# Designing a minibinder against an alanine-rich helix

A helix faced with alanines gives a binder little to grip: its surface is nonpolar but shallow. This site, on a TNase-like domain-containing protein from Hyphomicrobiales, posed that problem, with an arginine near one end and an aspartate at the other. All structures and effects on binding described here were computed rather than measured.

Target: MFRFYSYSRRMDRLLFLFAAVLLQPCPAALAEPLPGPVPAVVDRIVDGDTIAVRARIWPGQEVRVLVRVRGIDAPERRGRCEGERGLAARAAAAMATALADGGVTLLRVEPDKYGGRVIADVRLGDGGDLASLLLAMRAVRPYHGGVRTSWCAPG

Starting 73-residue minibinder: DRLESRLEAMRLLVDLDDDDFRSVASDFREAARRRGGERDREFEKFLDRLFKLKNKKERREAFRAFEKRMRAR

Structure prediction before any mutation:
Amino acid sequence: MFRFYSYSRRMDRLLFLFAAVLLQPCPAALAEPLPGPVPAVVDRIVDGDTIAVRARIWPGQEVRVLVRVRGIDAPERRGRCEGERGLAARAAAAMATALADGGVTLLRVEPDKYGGRVIADVRLGDGGDLASLLLAMRAVRPYHGGVRTSWCAPG
Amino acid sequence: DRLESRLEAMRLLVDLDDDDFRSVASDFREAARRRGGERDREFEKFLDRLFKLKNKKERREAFRAFEKRMRAR
Repeated sequence: MFRFYSYSRRMDRLLFLFAAVLLQPCPAALAEPLPGPVPAVVDRIVDGDTIAVRARIWPGQEVRVLVRVRGIDAPERRGRCEGERGLAARAAAAMATALADGGVTLLRVEPDKYGGRVIADVRLGDGGDLASLLLAMRAVRPYHGGVRTSWCAPG
Repeated sequence: DRLESRLEAMRLLVDLDDDDFRSVASDFREAARRRGGERDREFEKFLDRLFKLKNKKERREAFRAFEKRMRAR
């Protein structure tokens, strides 16, 4: 008695549907943040809301990535006015001051729309939140998307 | 590593204009005091010296000498 003669069309449909499900891309892996914790070493202060890090994703493996700190906006180093450029120098110094211990932890890591950059919460060595500290230092402004207020106030 | 991060922060601080220096350096000093390490006390003492200097040029010169001493151990 051959097993192929006992197959029903229902079994063929189930195998096809199962294979189709396995071949679909996993949308959760493409869309969801990496919750962390992801240990990282700060390589460079880019500006008041962006740092370059080496993130330890695996034993003996580091990924070099730019991290934009979630929830804040900093003045640009190449800003259009002297006021913004001066504020940018201050914001960079405040960032470096906050990161003086050298190590951080990344949480809720998600891709930015720019290649090679991620958005994350950044936790300090003492457990504090980097964005909250920079806001308390008055180095940056709150930002949660939408229209950004100019750093070059007309007045 | 911790040394290099703190030296980078100090380098950025001494490049600030006087008002901005006083503001951000006060926060650096307070953070160092809360950490309470031996290295942190060295940075606190140096910051106390920087607060007494007249201008950015003097602070930058003092930092270059401090940096050399800290790297030489």

The binder laid two helices across the site, between target R90 and D101. Each variant was made from the best design so far, called the parent, and compared with it. All substitutions were in the binder.

## 1. L12N+L13R

For the L12N+L13R variant, the predicted strength of binding shrank sharply. L12 had rested on target A93, and L13 had grazed A93 and T97. The variant could not be placed reliably, perhaps because polar side chains suited this largely nonpolar patch poorly.

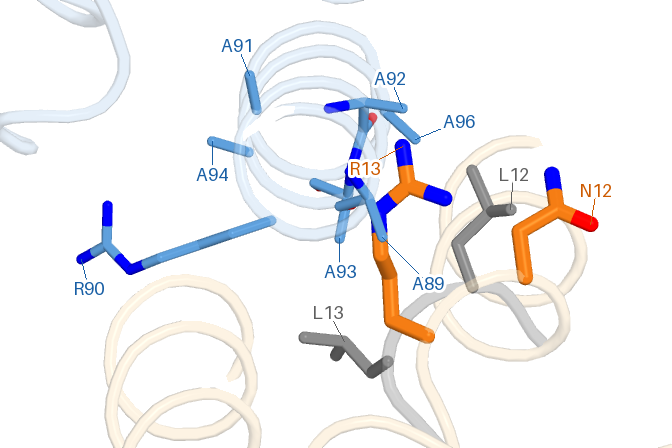
L12N+L13R overlaid on the parent's pose near target A92, A93 and A96, with old side chains gray, new ones orange and target residues blue. Dashes in these pictures mark polar contacts in a single prediction; a bond that most other predictions lack is treated as absent in the text.

## 2. S5G

When S5G was made, predicted binding went up, and the variant became the parent. S5, in the first helix, had sat against target A100, whereas glycine only skimmed A96 and A100. Binder L16 gained contact with target R90, and binder R6 left A100. Removing the side chain may have let the helix settle differently.

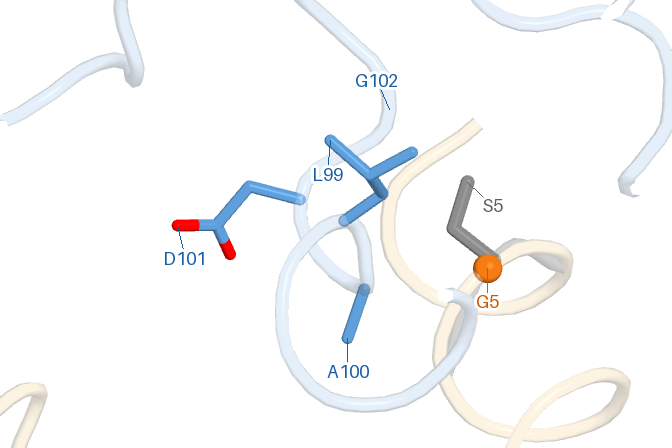
S5G beside target A100 and D101.

## 3. R2D+L12A

With R2D+L12A in place, modelled binding fell steeply. R2 had brushed target A100 and D101, while L12 had covered A92 and A93. No dependable pose emerged. Aspartate may have repelled D101, or alanine may have left a gap, but the effects were not separated.

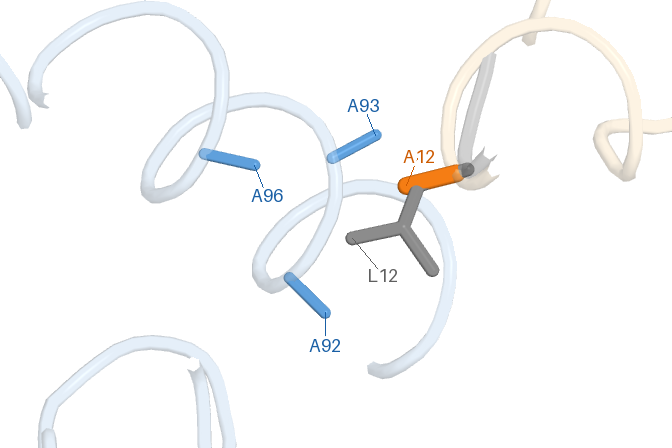
L12A overlaid on the parent's pose near target A92, A93 and A96.

## 4. D1E+R6W

Carrying D1E+R6W, the binder was predicted to be much weaker than the parent. Position 1 lost its faint touch on target A100, and position 6 traded a salt bridge with target D101 for packing against A100. Binder A9 and L13 gained contact with target T97, and F28 with A100, but this extra packing apparently did not compensate.

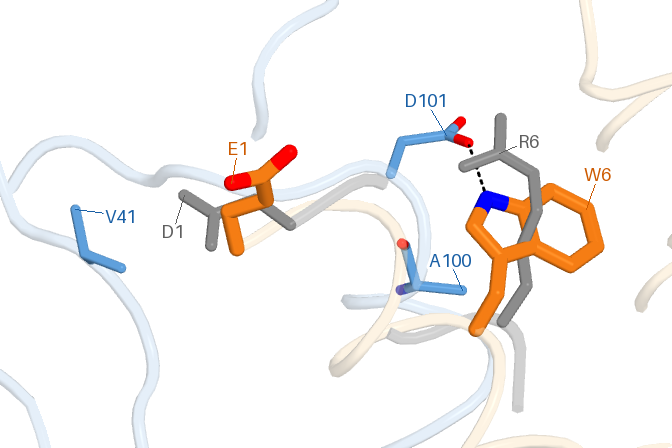
D1E+R6W with target V41, A100 and D101.

## 5. D27E+F28M

Introducing D27E+F28M greatly lowered the binder's predicted affinity. These second-helix positions kept their respective target partners, M137 and T97, while binder V24 lost contact with target R90. That small change did not readily explain so large a drop.

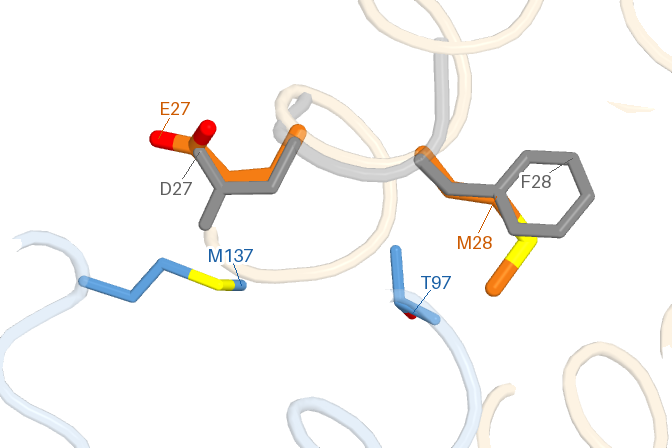
D27E+F28M with target T97 and M137.

## 6. G5V+V24Y

For G5V+V24Y, computed binding strength shrank drastically. V5 reached target V42, and Y24 kept target R90 but exchanged A93 for A94 and M137. Although binder R2 and F28 gained contacts, the binder-to-target pairs R6–D101, S23–R90 and D27–M137 all came apart. Added bulk at either position may have shifted the binder.

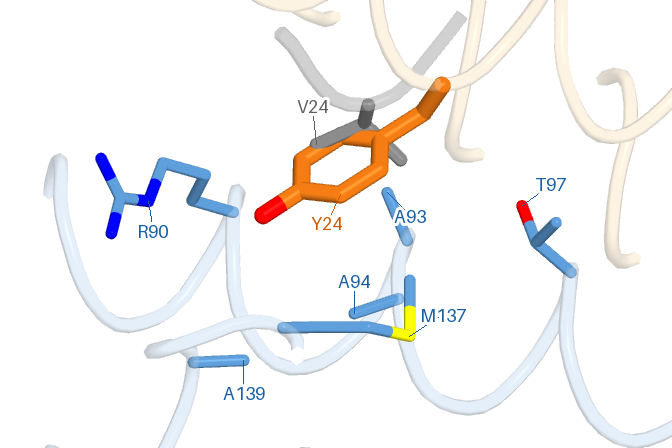
V24Y among target R90, A93, A94 and M137.

## 7. R6K+V24I

When R6K+V24I was made, predicted binding went up, and both substitutions were carried forward. K6 preserved the salt bridge with target D101. I24 kept valine's contacts with target R90 and A93 and added A94 and M137, suggesting that one extra carbon filled spare room, though neither substitution was tested alone. Binder R2 and D1 now lay close to D101, and L16 left R90.

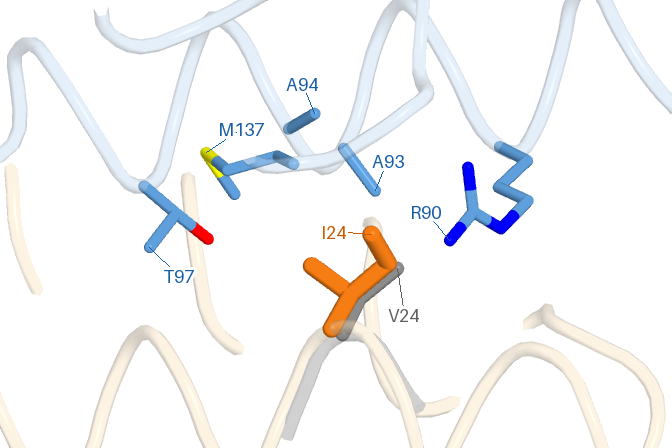
V24I among target R90, A93, A94 and M137.

## 8. K6S

With K6S in place, predicted binding fell a long way. Lysine's salt bridge to target D101 gave way to a glancing contact with A100. Binder D1 no longer sat near the like charge of D101, but any relief was apparently outweighed by losing a long, positive side chain.

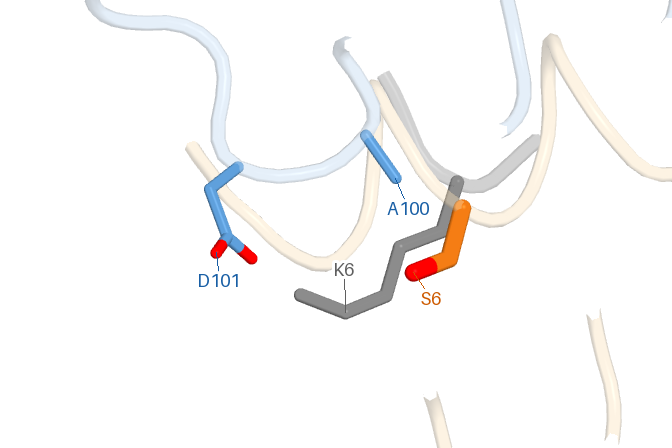
K6S beside target A100 and D101.

## 9. L16K

Carrying L16K, the binder was expected to be far weaker than the parent. L16, in the loop between the contacting helices, had covered target A89 and A93, and the lysine variant had no convincing placement. Alanine methyl groups cannot stabilize a charge, which probably made lysine costly here.

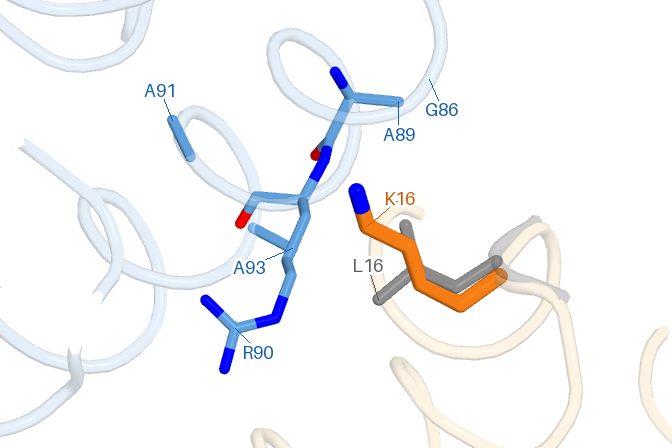
L16K overlaid on the parent's pose near target A89, R90 and A93.

## 10. D1N+R2T

Introducing D1N+R2T lowered modelled affinity considerably. N1 removed a negative charge near target D101 but found no lasting partner, and T2 leaned on D101 as arginine had. Binder K6 lost its salt bridge to that residue with no new contact in return, a possible cause of the decline.

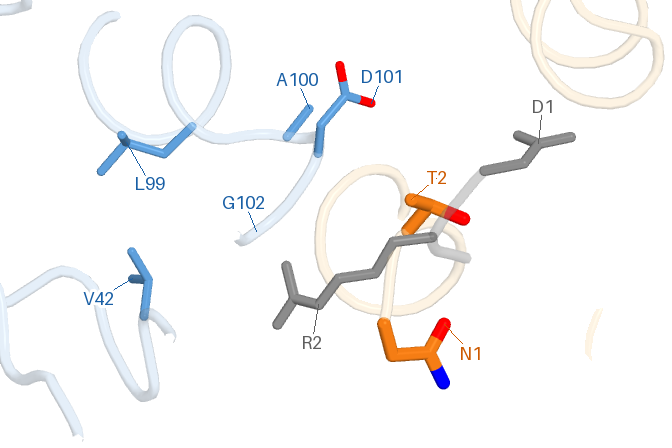
D1N+R2T beside target A100, D101 and G102.

## 11. D20L

For the D20L variant, predicted binding strength shrank severely. D20, in the second helix, had both lain against target R90 and formed a salt bridge with it. With leucine, which is similarly branched but neutral, no reliable pose was found, suggesting that the charge pairing mattered.

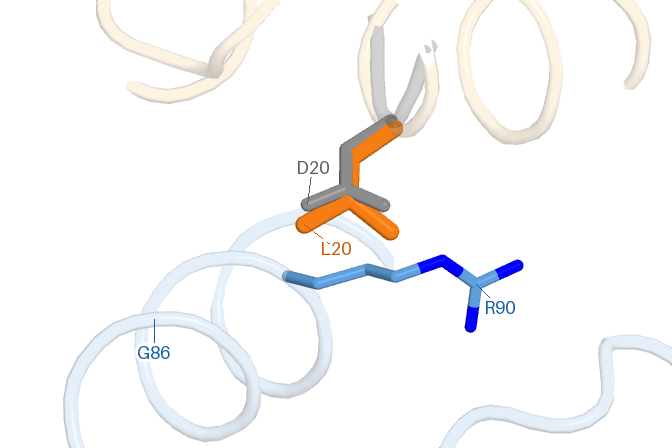
D20L overlaid on the parent's pose near target G86 and R90.

## 12. A9V+D20G

When A9V+D20G was made, computed binding went far down. A9 had fitted against target A96, and D20 had paired with target R90, but the variant's position was uncertain. Given the D20L result, losing the carboxylate may have been enough, so valine's effect remained unknown.

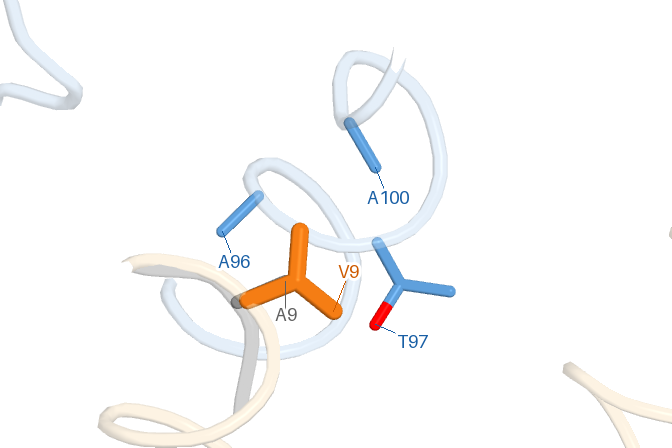
A9V overlaid on the parent's pose near target A96, T97 and A100.

## 13. R35V

With R35V in place, predicted binding fell sharply. R35 had rested against target D101, though without a salt bridge in this parent, and the variant gave no trustworthy pose. Valine's shorter reach, lack of charge and weaker preference for helices could each have contributed.

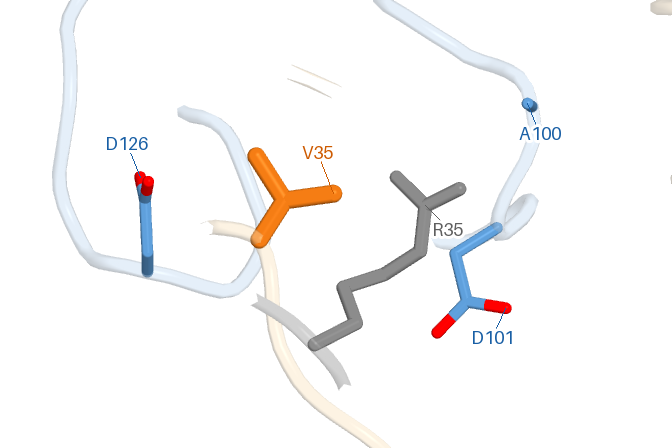
R35V overlaid on the parent's pose near target A100, D101 and D126.

## 14. L12M+L16F

Carrying L12M+L16F, the binder was modelled as much weaker than the parent. Both positions held on to target A93, while M12 swapped target A92 for A96 and F16 added R90. Binder R34 gained a salt bridge to target D126, but binder I24 lost A93 and A94. The new side chains, though still hydrophobic, may have disturbed the seating of the second helix.

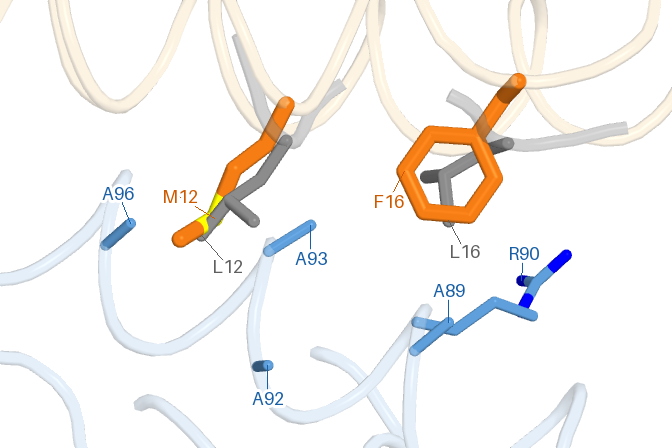
L12M+L16F with target A89, R90, A92, A93 and A96.

## 15. R2N+D27Y

Introducing R2N+D27Y raised predicted affinity, and this variant became the parent. N2 kept contact with target D101, reached G102 and hydrogen-bonded to the A100 backbone. Y27 kept target M137, reached L133 and hydrogen-bonded to the A136 backbone. Binder D1 was no longer near D101, K6 lost its salt bridge, and I24 left target A93. The new contacts plausibly outweighed the losses, but neither substitution could be credited alone.

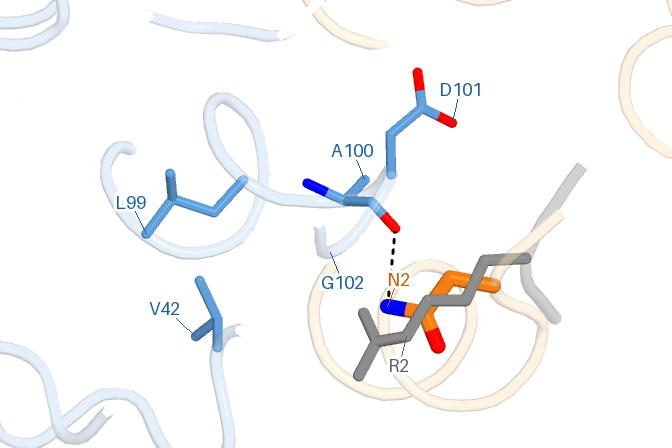
R2N beside target A100, D101 and G102.

## 16. L16H+S23G

For L16H+S23G, the expected strength of binding shrank greatly. L16 had shielded target A89 and A93, and S23 had hydrogen-bonded to target R90. The variant had no well-defined placement, possibly owing to histidine's polarity, the missing serine hydroxyl or a helix loosened by glycine.

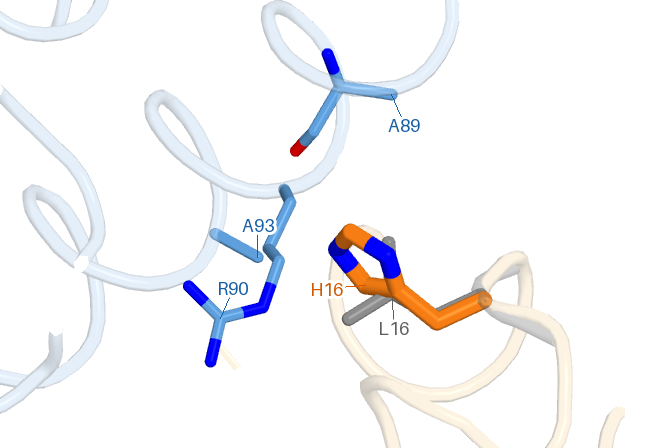
L16H overlaid on the parent's pose near target A89, R90 and A93.

## 17. A9F+F28N

When A9F+F28N was made, predicted binding went down steeply. A9 had met target A96 and F28 had covered target T97, but no credible pose remained. A ring may have been too large at position 9, and asparagine too small and polar at position 28.

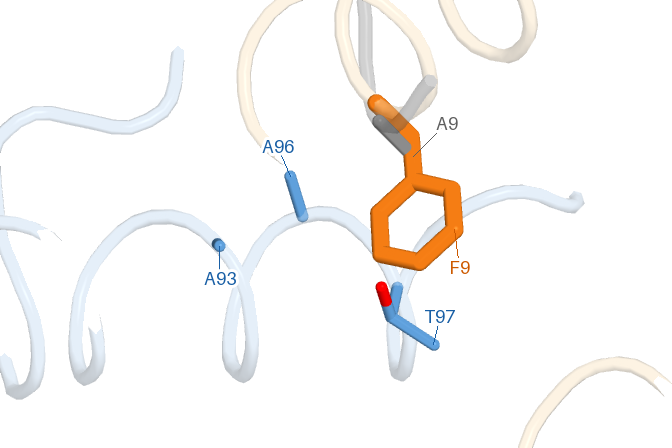
A9F overlaid on the parent's pose near target A93, A96 and T97.

## 18. L12K+F28Y

With L12K+F28Y in place, modelled binding fell far below the parent's. L12 and F28 had lain on target A93 and T97, respectively, and their replacements could not be located with confidence. A charge facing alanine was a plausible cause, although the tyrosine hydroxyl may also have interfered.

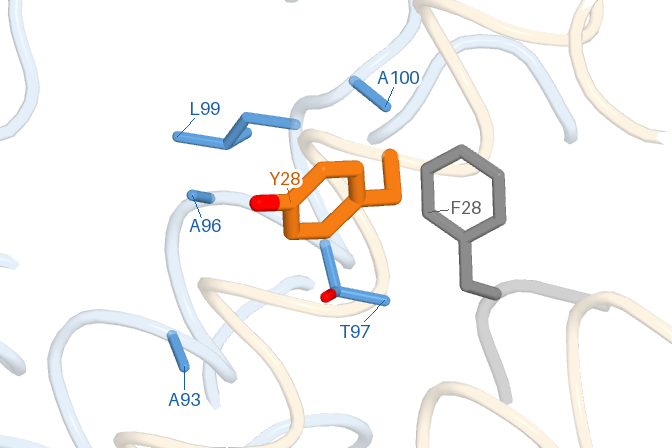
F28Y overlaid on the parent's pose near target A96, T97 and A100.

## The final design and what the target favored

The best design was variant 15, carrying R2N+S5G+R6K+V24I+D27Y. It was predicted to bind far better than the starting design, and its interface was modelled with confidence.

Final sequence: DNLEGKLEAMRLLVDLDDDDFRSIASYFREAARRRGGERDREFEKFLDRLFKLKNKKERREAFRAFEKRMRAR

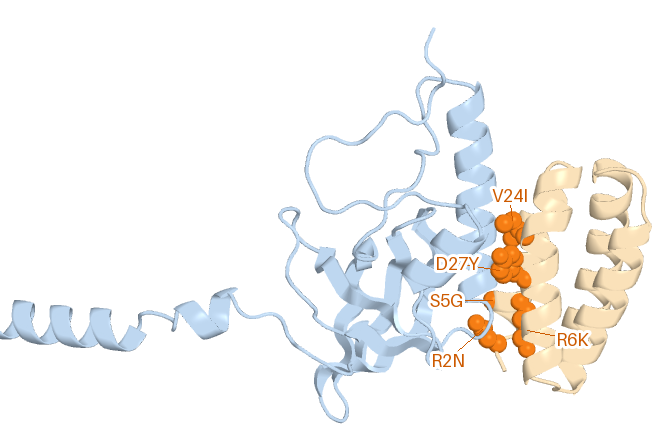
The final complex, with the target pale blue, the binder pale orange and side chains that differ from the start as orange spheres.

The predictions favored a closely fitted nonpolar center: binder A9 on target A96, leucines 12 and 16 over the target's A89 and A93 patch, and binder F28 on target T97. Isoleucine at 24 and tyrosine at 27 extended this surface over target M137 and L133, although each arrived with a second substitution. Glycine was preferred to serine at position 5.

At the edges, the predictions favored polar partners. Target R90 was held by an acidic D20 and the hydroxyl of S23. Around target A100 and D101, the binder did best with long, positive side chains at 6 and 35, even when these formed no salt bridge, and with an asparagine at 2 that hydrogen-bonded to the backbone.

The clearest changes to avoid, each predicted to be costly alone, were lysine at 16, leucine in place of the acid at 20, and short neutral residues at 6 or 35. Paired substitutions also argued, less directly, against replacing L12 or F28 and against aromatic rings at 6, 9, 16 or 24.